Scientist: What stands out on this target is a phenylalanine that the binder crowds around from several sides. What are we looking at?

Colleague: The target is the endoribonuclease YbeY from an Opitutae bacterium, an enzyme family known for its role in ribosomal RNA processing. The binder is a 90-residue miniprotein. Every structure and every shift in binding discussed here is a computed prediction, not a measurement.

Target sequence: MREPPSKLRLAISNRCDRLSFRDPEVMLFFHALFAAKTTVLHGDLSIVFLDDAEISDLHGRFLKEPIPTDVITFPGDAQEGFAGEICVSAETAWRESEERNIPFSRELCLYLAHGWLHLNGYDDCDEMDRLTMREAETEVLASAEKKGPLPAFSFS
Starting binder, our first template: MRRRVVYYIDADSVREEDSERPPSAALSFVREVARLAGLDPSVLERLYEKAGEDEFLAFLEAVLDEMKERLSEEEYEEILETVREMVRVR

Computed backbone of the complex, before any changes:
């Protein structure tokens, strides 16, 4: 068995005009996720922040449901050194955070952690998988917060 | 205007790279979709150039639009069904 490389090449793209953040804070968040023992992912990883309109269009093309969703995760190709792409709607995170009265940054980081875990082999197709995913999300977010504050996202 | 920032991360260290960007990690996914759709390599190259360098979503959209113009609705849906399980939506 070939040992996997211990590296990520993280690309961060903001396509949501209303979303603001500092790139290094997002990088440090993924560094903390990468340091967690659940990591098997390596290679090029792309993170894209979208608004509801763009993620709805993407959702509609694949599932014929042109409505917003939290996270869409596209698989990579380990043979080519591609880890995958995580697309999140910052607008959905804002709406959910307001409705649930929780910090916006926490909600958006949850979406990022969810996509990260999907690429690392977690699933949420049935009830047992959803429970396992929820536990893993809680664990990686707590571990990341021990290393530093979550990225300070703002939505205007 | 979109900006991408690239970092190299390993378990012990982090460093920032200059603004040069490699292809998006998900470009192989889009190329596989195009392969399943039977798109000619020259068409795929044109779509990649039109979408802009390393723009995953723009490239994906261009490929899906081309598929819709070339395939029947049934053929289009069959290809999407083949790759749909590889995409995770929450």
């Amino acid at each position: 068995m070939r040992e996997p490389p211990s590296k990520l090449r993280l690309a961060i793209s903001n396509r949501c005009d209303r979303l603001s953040f500092r790139d290094p804070e997002v990088m440090l968040f993924f560094h903390a996720l990468f340091a967690a023992k659940t990591t098997v992912l390596h290679g090029d990883l792309s993170i894209v922040f979208l608004d509801d309109a763009e993620i709805s269009d993407l959702h509609g093309r694949f599932l014929k449901e042109p409505i917003p969703t939290d996270v869409i995760t596209f698989p990579g190709d380990a043979q080519e050194g591609f880890a995958g792409e995580i697309c999140v709607s910052a607008e959905t995170a804002w709406r959910e955070s307001e409705e649930r009265n929780i910090p916006f940054s926490r909600e958006l980081c949850l979406y990022l952690a969810h996509g990260w875990l999907h690429l690392n082999g977690y699933d949420d197709c049935d009830e047992m998988d959803r429970l396992t995913m929820r536990e893993a999300e809680t664990e990686v977010l707590a571990s990341a917060e021990k290393k530093g504050p979550l990225p300070a996202f703002s939505f205007s | 205007m979109r900006r991408r920032v690239v970092y190299y991360i390993d378990a012990d260290s982090v460093r920032e790279e200059d603004s040069e960007r490699p292809p998006s990690a998900a470009l192989s996914f889009v190329r596989e979709v195009a392969r399943l759709a039977g798109l000619d390599p020259s068409v795929l190259e044109r779509l990649y150039e039109k979408a802009g360098e390393d723009e995953f979503l723009a490239f994906l959209e261009a490929v899906l639009d081309e598929m819709k113009e070339r395939l029947s609705e049934e053929e289009y849906e069959e290809i999407l069904e083949t790759v749909r399980e590889m995409v995770r939506v929450r």

Scientist: So which residue is it, and what surrounds it?

Colleague: It is the target's F62. In the modelled complex, the binder's F29, L60, L80, R84 and V87 all pack against it. Nearby, the binder's first strand pairs with the target strand around L8 to I12, and its last strand pairs with the one around D70 to T73. Charged pairs sit around the rim, such as binder R90 with target D70.

Scientist: The first step is R2I+R4H+Y7W, at the binder's N-terminal end. Predict the direction in which it shifts affinity for the target.

Colleague: Neither direction; R2I+R4H+Y7W likely leaves affinity unchanged, so the template stays. R2 sat near the target's R15, an unfavorable pairing of like charges, while R4 hydrogen-bonded to S13. Y7, in strand 1, packed on I12, D23 and M27 and paired with L10 through its backbone. The new contacts can't be modelled reliably. Perhaps losing the R2 repulsion offsets losing the R4 bond, but that is only an inference.

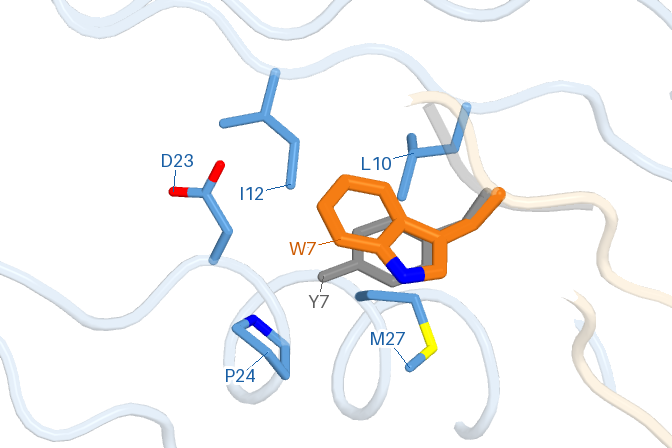
Y7W in close-up, with the old side chain gray, the new one orange and target residues L10, I12, D23, P24 and M27 blue. The close-ups each come from a single predicted structure, whose polar contacts are dashed; the text follows the consensus of the predictions, so the two can differ.

Scientist: Next, R21K+A26V, both in loops. If it went into the binder, would the complex be more or less stable?

Colleague: About equally stable, by prediction, with R21K+A26V, and the template is kept. R21 only grazed the target's R9, and A26 only grazed E85. No dependable picture of the new contacts exists, but both edits are mild: lysine keeps the positive charge, and valine is just a larger greasy side chain. With so little contact at stake, a small effect seems reasonable.

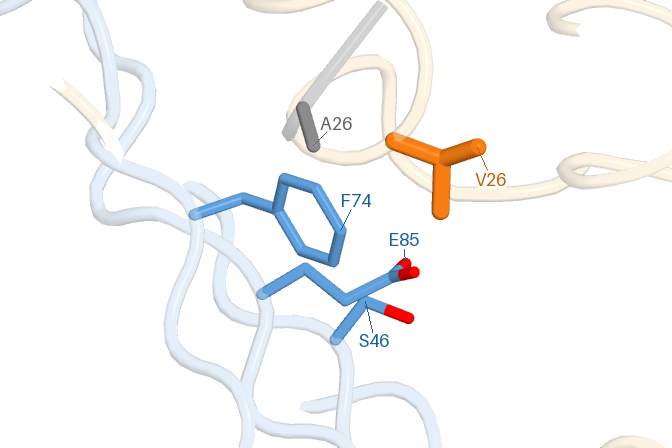
A26V in close-up, beside target residues S46, F74 and E85.

Scientist: Now R84M+V87R, near F62. How does it alter the interaction between the binder and the target?

Colleague: The interaction is predicted to be diminished by R84M+V87R, so the template is unchanged. R84, in helix 4, hydrogen-bonded through its side chain to the backbone of F62 and packed on F62 and L63. V87, in strand 3, packed on F62 and F74. The variant's own interface isn't modelled with confidence. A likely factor is that a charged arginine suits that aromatic pair less well than valine, though the step can't separate the two edits.

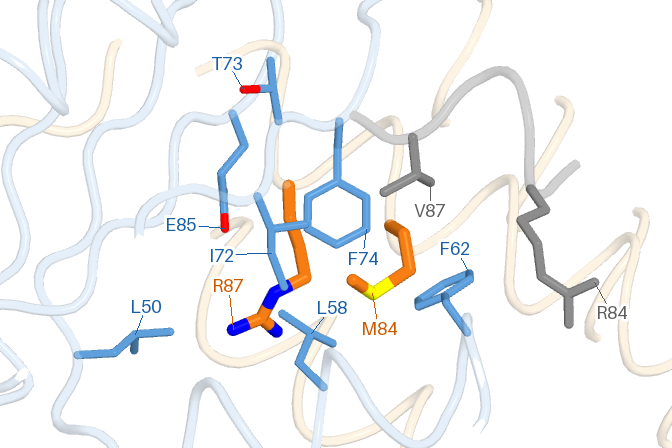
V87R and R84M laid onto the earlier design's pose, with target residues L50, L58, F62, I72, T73, F74 and E85.

Scientist: Then A25G+L27G, where a loop runs into helix 1. What's its effect on binding?

Colleague: Positive, by prediction; A25G+L27G becomes the new template. A25 had packed on D44 and F82, and G25 now touches them only lightly, along with E85. L27 had no steady contact, and G27 just brushes E85. The gains are elsewhere: S24's backbone hydrogen-bonds to D44, E55 packs on R15, and F56 adds C87. Perhaps the smaller glycines let this region settle closer to the target, but which one matters is unknown.

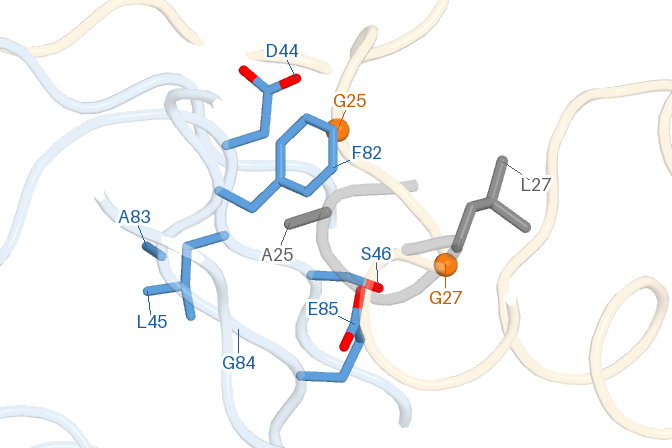
A25G and L27G in close-up, with target residues D44, L45, S46, F82, A83, G84 and E85.

Scientist: On that template, I9H+E17A. Evaluate its effect on the binder's affinity for the target.

Colleague: Affinity is predicted to decrease greatly with I9H+E17A, and the template holds. I9, in strand 1, pairs with L8 through its backbone, and its side chain packs on L8, L10, H31 and F34. E17, in strand 2, has no steady contact. The variant yields no reliable interface. Histidine is more polar than isoleucine, which probably suits this largely greasy pocket badly, though E17A came along with it.

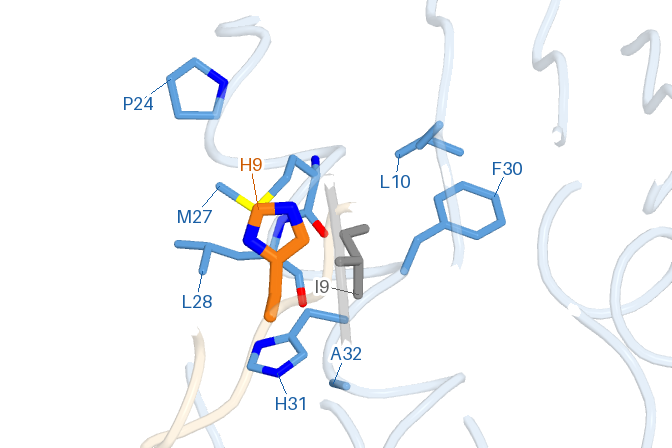
I9H laid onto the earlier design's pose, with target residues L10, P24, M27, L28, F30, H31 and A32.

Scientist: L60M+R90E next, in helix 3 and strand 3. Predict the direction in which it shifts affinity.

Colleague: Downward; affinity likely drops with L60M+R90E, so the template stays put. L60 packs on F62 and F74. R90 forms a salt bridge with D70, packs on H114, and bonds through its backbone to T69, D70 and V71. The new contacts remain unclear. Glutamate carries the same negative charge as D70, so repulsion could replace attraction there. L60M may contribute too.

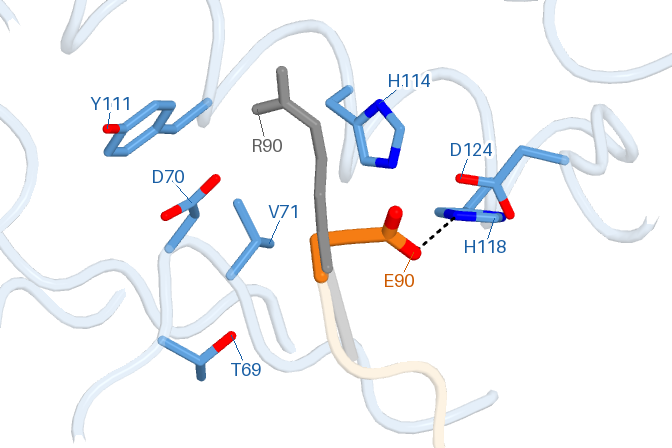
R90E in close-up, with target residues T69, D70, V71, Y111, H114, H118 and D124.

Scientist: And R2V+E77I+R90Q, which returns to position 90. Would the complex be more or less stable?

Colleague: Much less stable, by prediction, with R2V+E77I+R90Q; the template is retained. R2 now only skims N14, and E77, in helix 4, only skims K64. R90 has far more to lose, and glutamine, being uncharged, cannot keep the salt bridge with D70. That is the likeliest reason, but the three edits arrive together and the variant's interface can't be trusted.

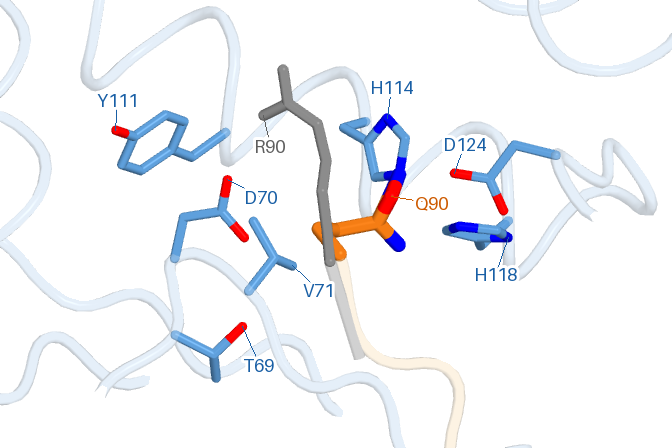
R90Q in close-up, with target residues T69, D70, V71, Y111, H114, H118 and D124.

Scientist: Y8F+V14A+D65N, spread over two strands and helix 3. How does it alter the interaction?

Colleague: The interaction is predicted to be strongly diminished by Y8F+V14A+D65N, so the template carries on. Y8 lightly touches L8, V14 packs on M27 and H31, and D65 lies near R61. No firm model shows what replaces these contacts. One plausible cost is at V14, where alanine offers less greasy surface, but the step doesn't isolate it.

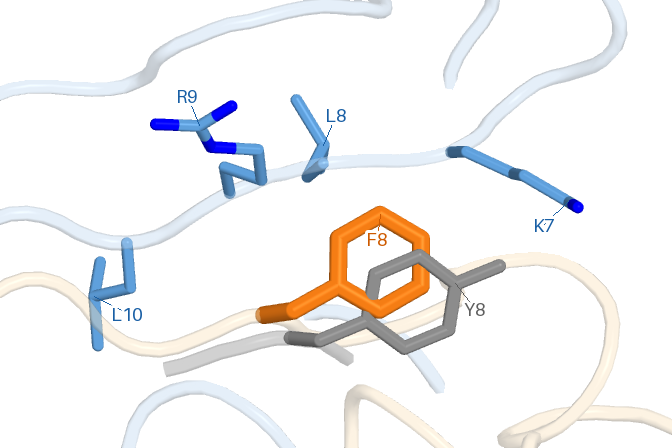
Y8F in close-up, with target residues K7, L8, R9 and L10.

Scientist: V14L+L57M goes the other way in size at position 14. What's the effect?

Colleague: Negative, and strongly so by prediction; V14L+L57M leaves the template as it was. V14 packs on M27 and H31, while L57, in helix 3, packs on R15, L50 and L58. Both replacements are still greasy, so polarity doesn't explain the drop. Fit might, since leucine is bulkier than valine, but the new interface is too uncertain to check.

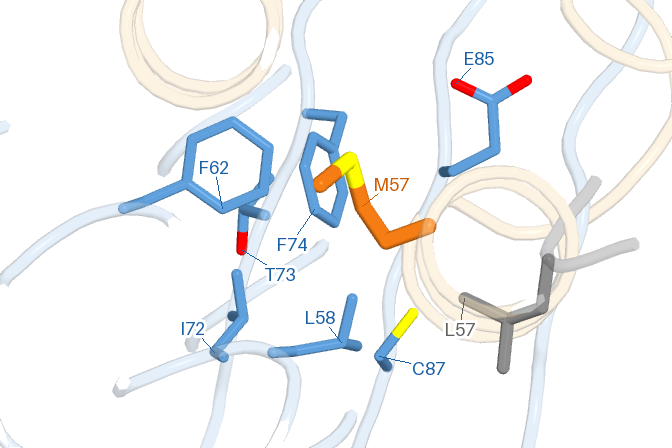
L57M laid onto the earlier design's pose, with target residues L58, F62, I72, T73, F74, E85 and C87.

Scientist: F29H+V89L now, in helix 1 and strand 3. Evaluate its effect on affinity.

Colleague: Affinity is predicted to decrease greatly with F29H+V89L, and the template remains. F29 packs on F62, F74 and P75, while V89 packs on H59, L63, T69 and I72. The replacements have no dependable modelled contacts. Histidine is aromatic but more polar than phenylalanine, so it probably suits the F62 and F74 surface less well. V89L may share the blame.

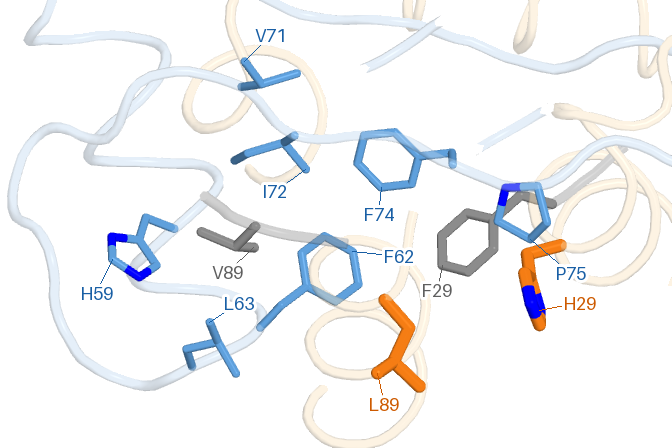
V89L and F29H laid onto the earlier design's pose, with target residues H59, F62, L63, V71, I72, F74 and P75.

Scientist: V14Q+F29Y+L64W revisits two of those positions. Predict the direction.

Colleague: Downward; affinity likely drops a long way with V14Q+F29Y+L64W, so the template stands. V14 sits on M27 and H31, F29 on F62, F74 and P75, and L64, in helix 3, on R61. The variant's pose is unreliable. Glutamine and tyrosine both bring polar groups to greasy contacts, a probable penalty, though the bulkier tryptophan can't be ruled out.

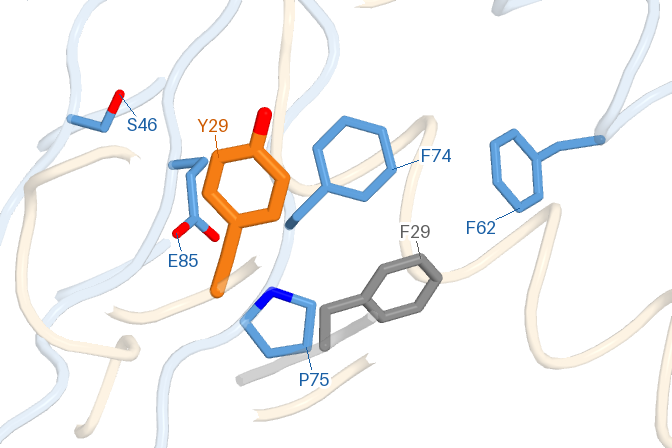
F29Y laid onto the earlier design's pose, with target residues S46, F62, F74, P75 and E85.

Scientist: S28G+F56S+L80I touches three helices. More or less stable?

Colleague: Much more stable, by prediction; S28G+F56S+L80I is the new template. F56 had packed on F74, E85 and C87, whereas S56 hydrogen-bonds to S46 and E85. G28 only lightly touches F82, where S28 had packed, and I80 keeps L80's place on F62. The backbones of P23 and G25 now bond to S46, and G25 also pairs with G84. Small, polar serine seems better matched to S46 and E85, but the credit belongs to the set.

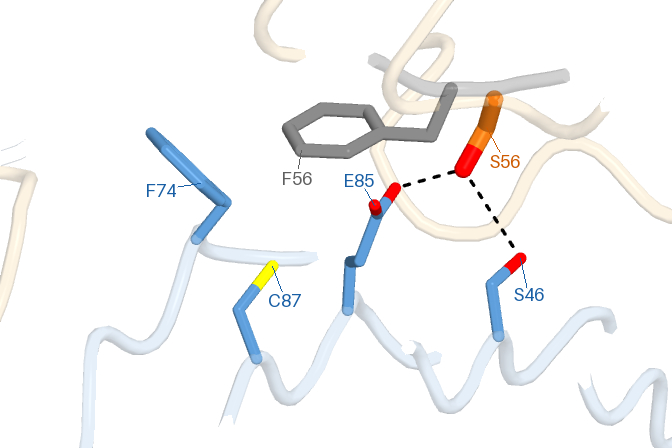
F56S in close-up, with target residues S46, F74, E85 and C87.

Scientist: From there, A58Y+I80M. How does it alter the interaction?

Colleague: The interaction is predicted to be strongly diminished by A58Y+I80M, so the template doesn't change. Y58 packs on R15, where A58 barely reached, and M80 still packs on F62. But A11's backbone bond to H31, E55's packing on S13 and S56's bond to S46 all disappear. E61 also ends up near D57, a like-charge pairing that may add to the cost.

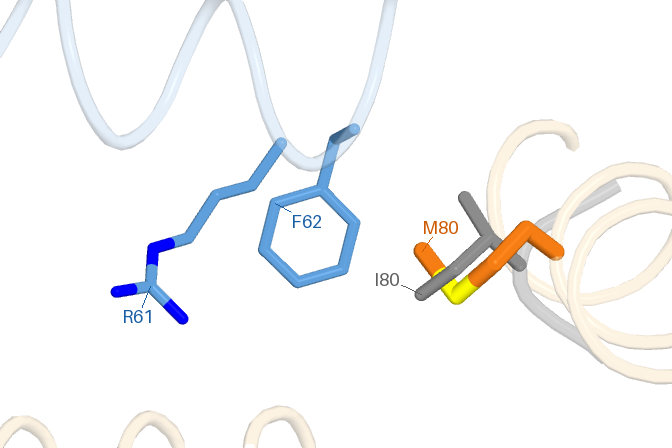
I80M in close-up, with target residues R61 and F62.

Scientist: I9L+M86E returns to position 9. The effect?

Colleague: Positive, by prediction; I9L+M86E becomes the new template. L9 keeps the backbone pairing with L8 and packs on L8, L10, M27 and H31, where I9 had packed on L10, H31 and F34. E86, in helix 4, still packs on P75. A26 gains F74, but the backbone bonds from A11 to H31 and from P23 to S46 are lost. Leucine is as greasy as isoleucine, which fits the pocket, yet these mixed contacts don't fully explain the gain.

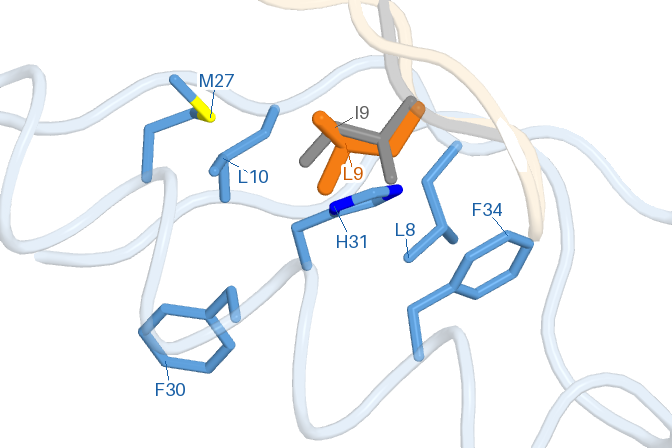
I9L in close-up, with target residues L8, L10, M27, F30, H31 and F34.

Scientist: And D10W+P23F, two large aromatics. Evaluate its effect on affinity.

Colleague: Affinity is predicted to decrease with D10W+P23F, so the template is kept. W10 adds packing on P5 and K7 and keeps D10's backbone bond to H31. F23 holds R9, A11 and D44 and adds L45 and S46. Yet G25 loses its backbone bond to S46, and R21 now sits near R9. That like-charge pairing may be part of the price of the extra bulk.

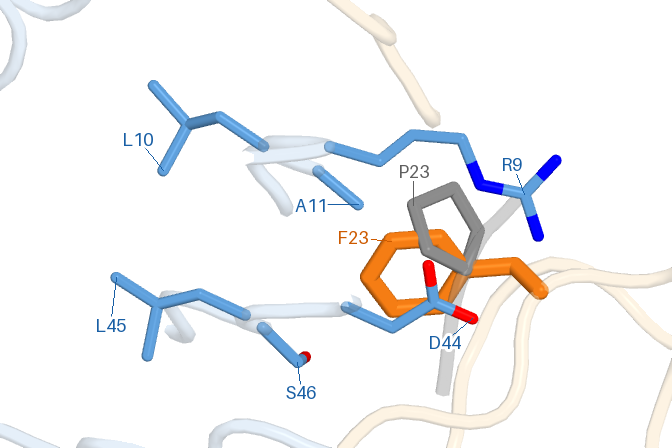
P23F in close-up, with target residues R9, L10, A11, D44, L45 and S46.

Scientist: Where does that leave us?

Colleague: With the template from I9L+M86E as the overall best. It carries I9L, A25G, L27G, S28G, F56S, L80I and M86E, and is predicted to bind far better than the start.

Final binder: MRRRVVYYLDADSVREEDSERPPSGAGGFVREVARLAGLDPSVLERLYEKAGEDESLAFLEAVLDEMKERLSEEEYEEIIETVREEVRVR

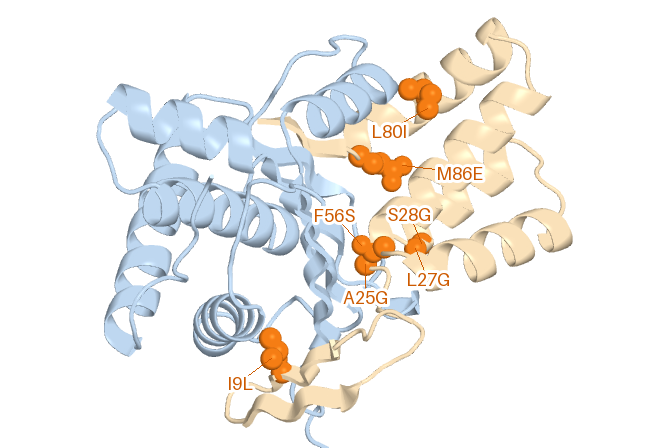
The whole final complex, with the target pale blue, the binder pale orange and the side chains that differ from the start shown as orange spheres.

Scientist: So what does this target want from a binder?

Colleague: The predictions favor greasy side chains at its core. Around F62 and F74, that means phenylalanine at 29, leucine at 60 and valine at 87, with isoleucine at 80. Polar or charged replacements at 29 and 87 appear only in steps that lose. Position 9 wants isoleucine or leucine against L8, L10 and H31. Position 14 looks best as valine, since alanine, leucine and glutamine all sit in losing steps, though never alone.

Scientist: And outside the core?

Colleague: Near S46 and G84, the predictions favor small residues: glycine at 25, whose backbone bonds to both, and serine at 56, which bonds to S46 and E85. At the rim, they favor charges opposite the target's: arginine at 90 for D70, aspartate at 65 for R61, and glutamates at 55 and 61 for R15. What to avoid is a matching charge at those spots, polarity in the greasy core, and added bulk that costs backbone bonds. Most edits were tested in company, so these are leanings, not rules.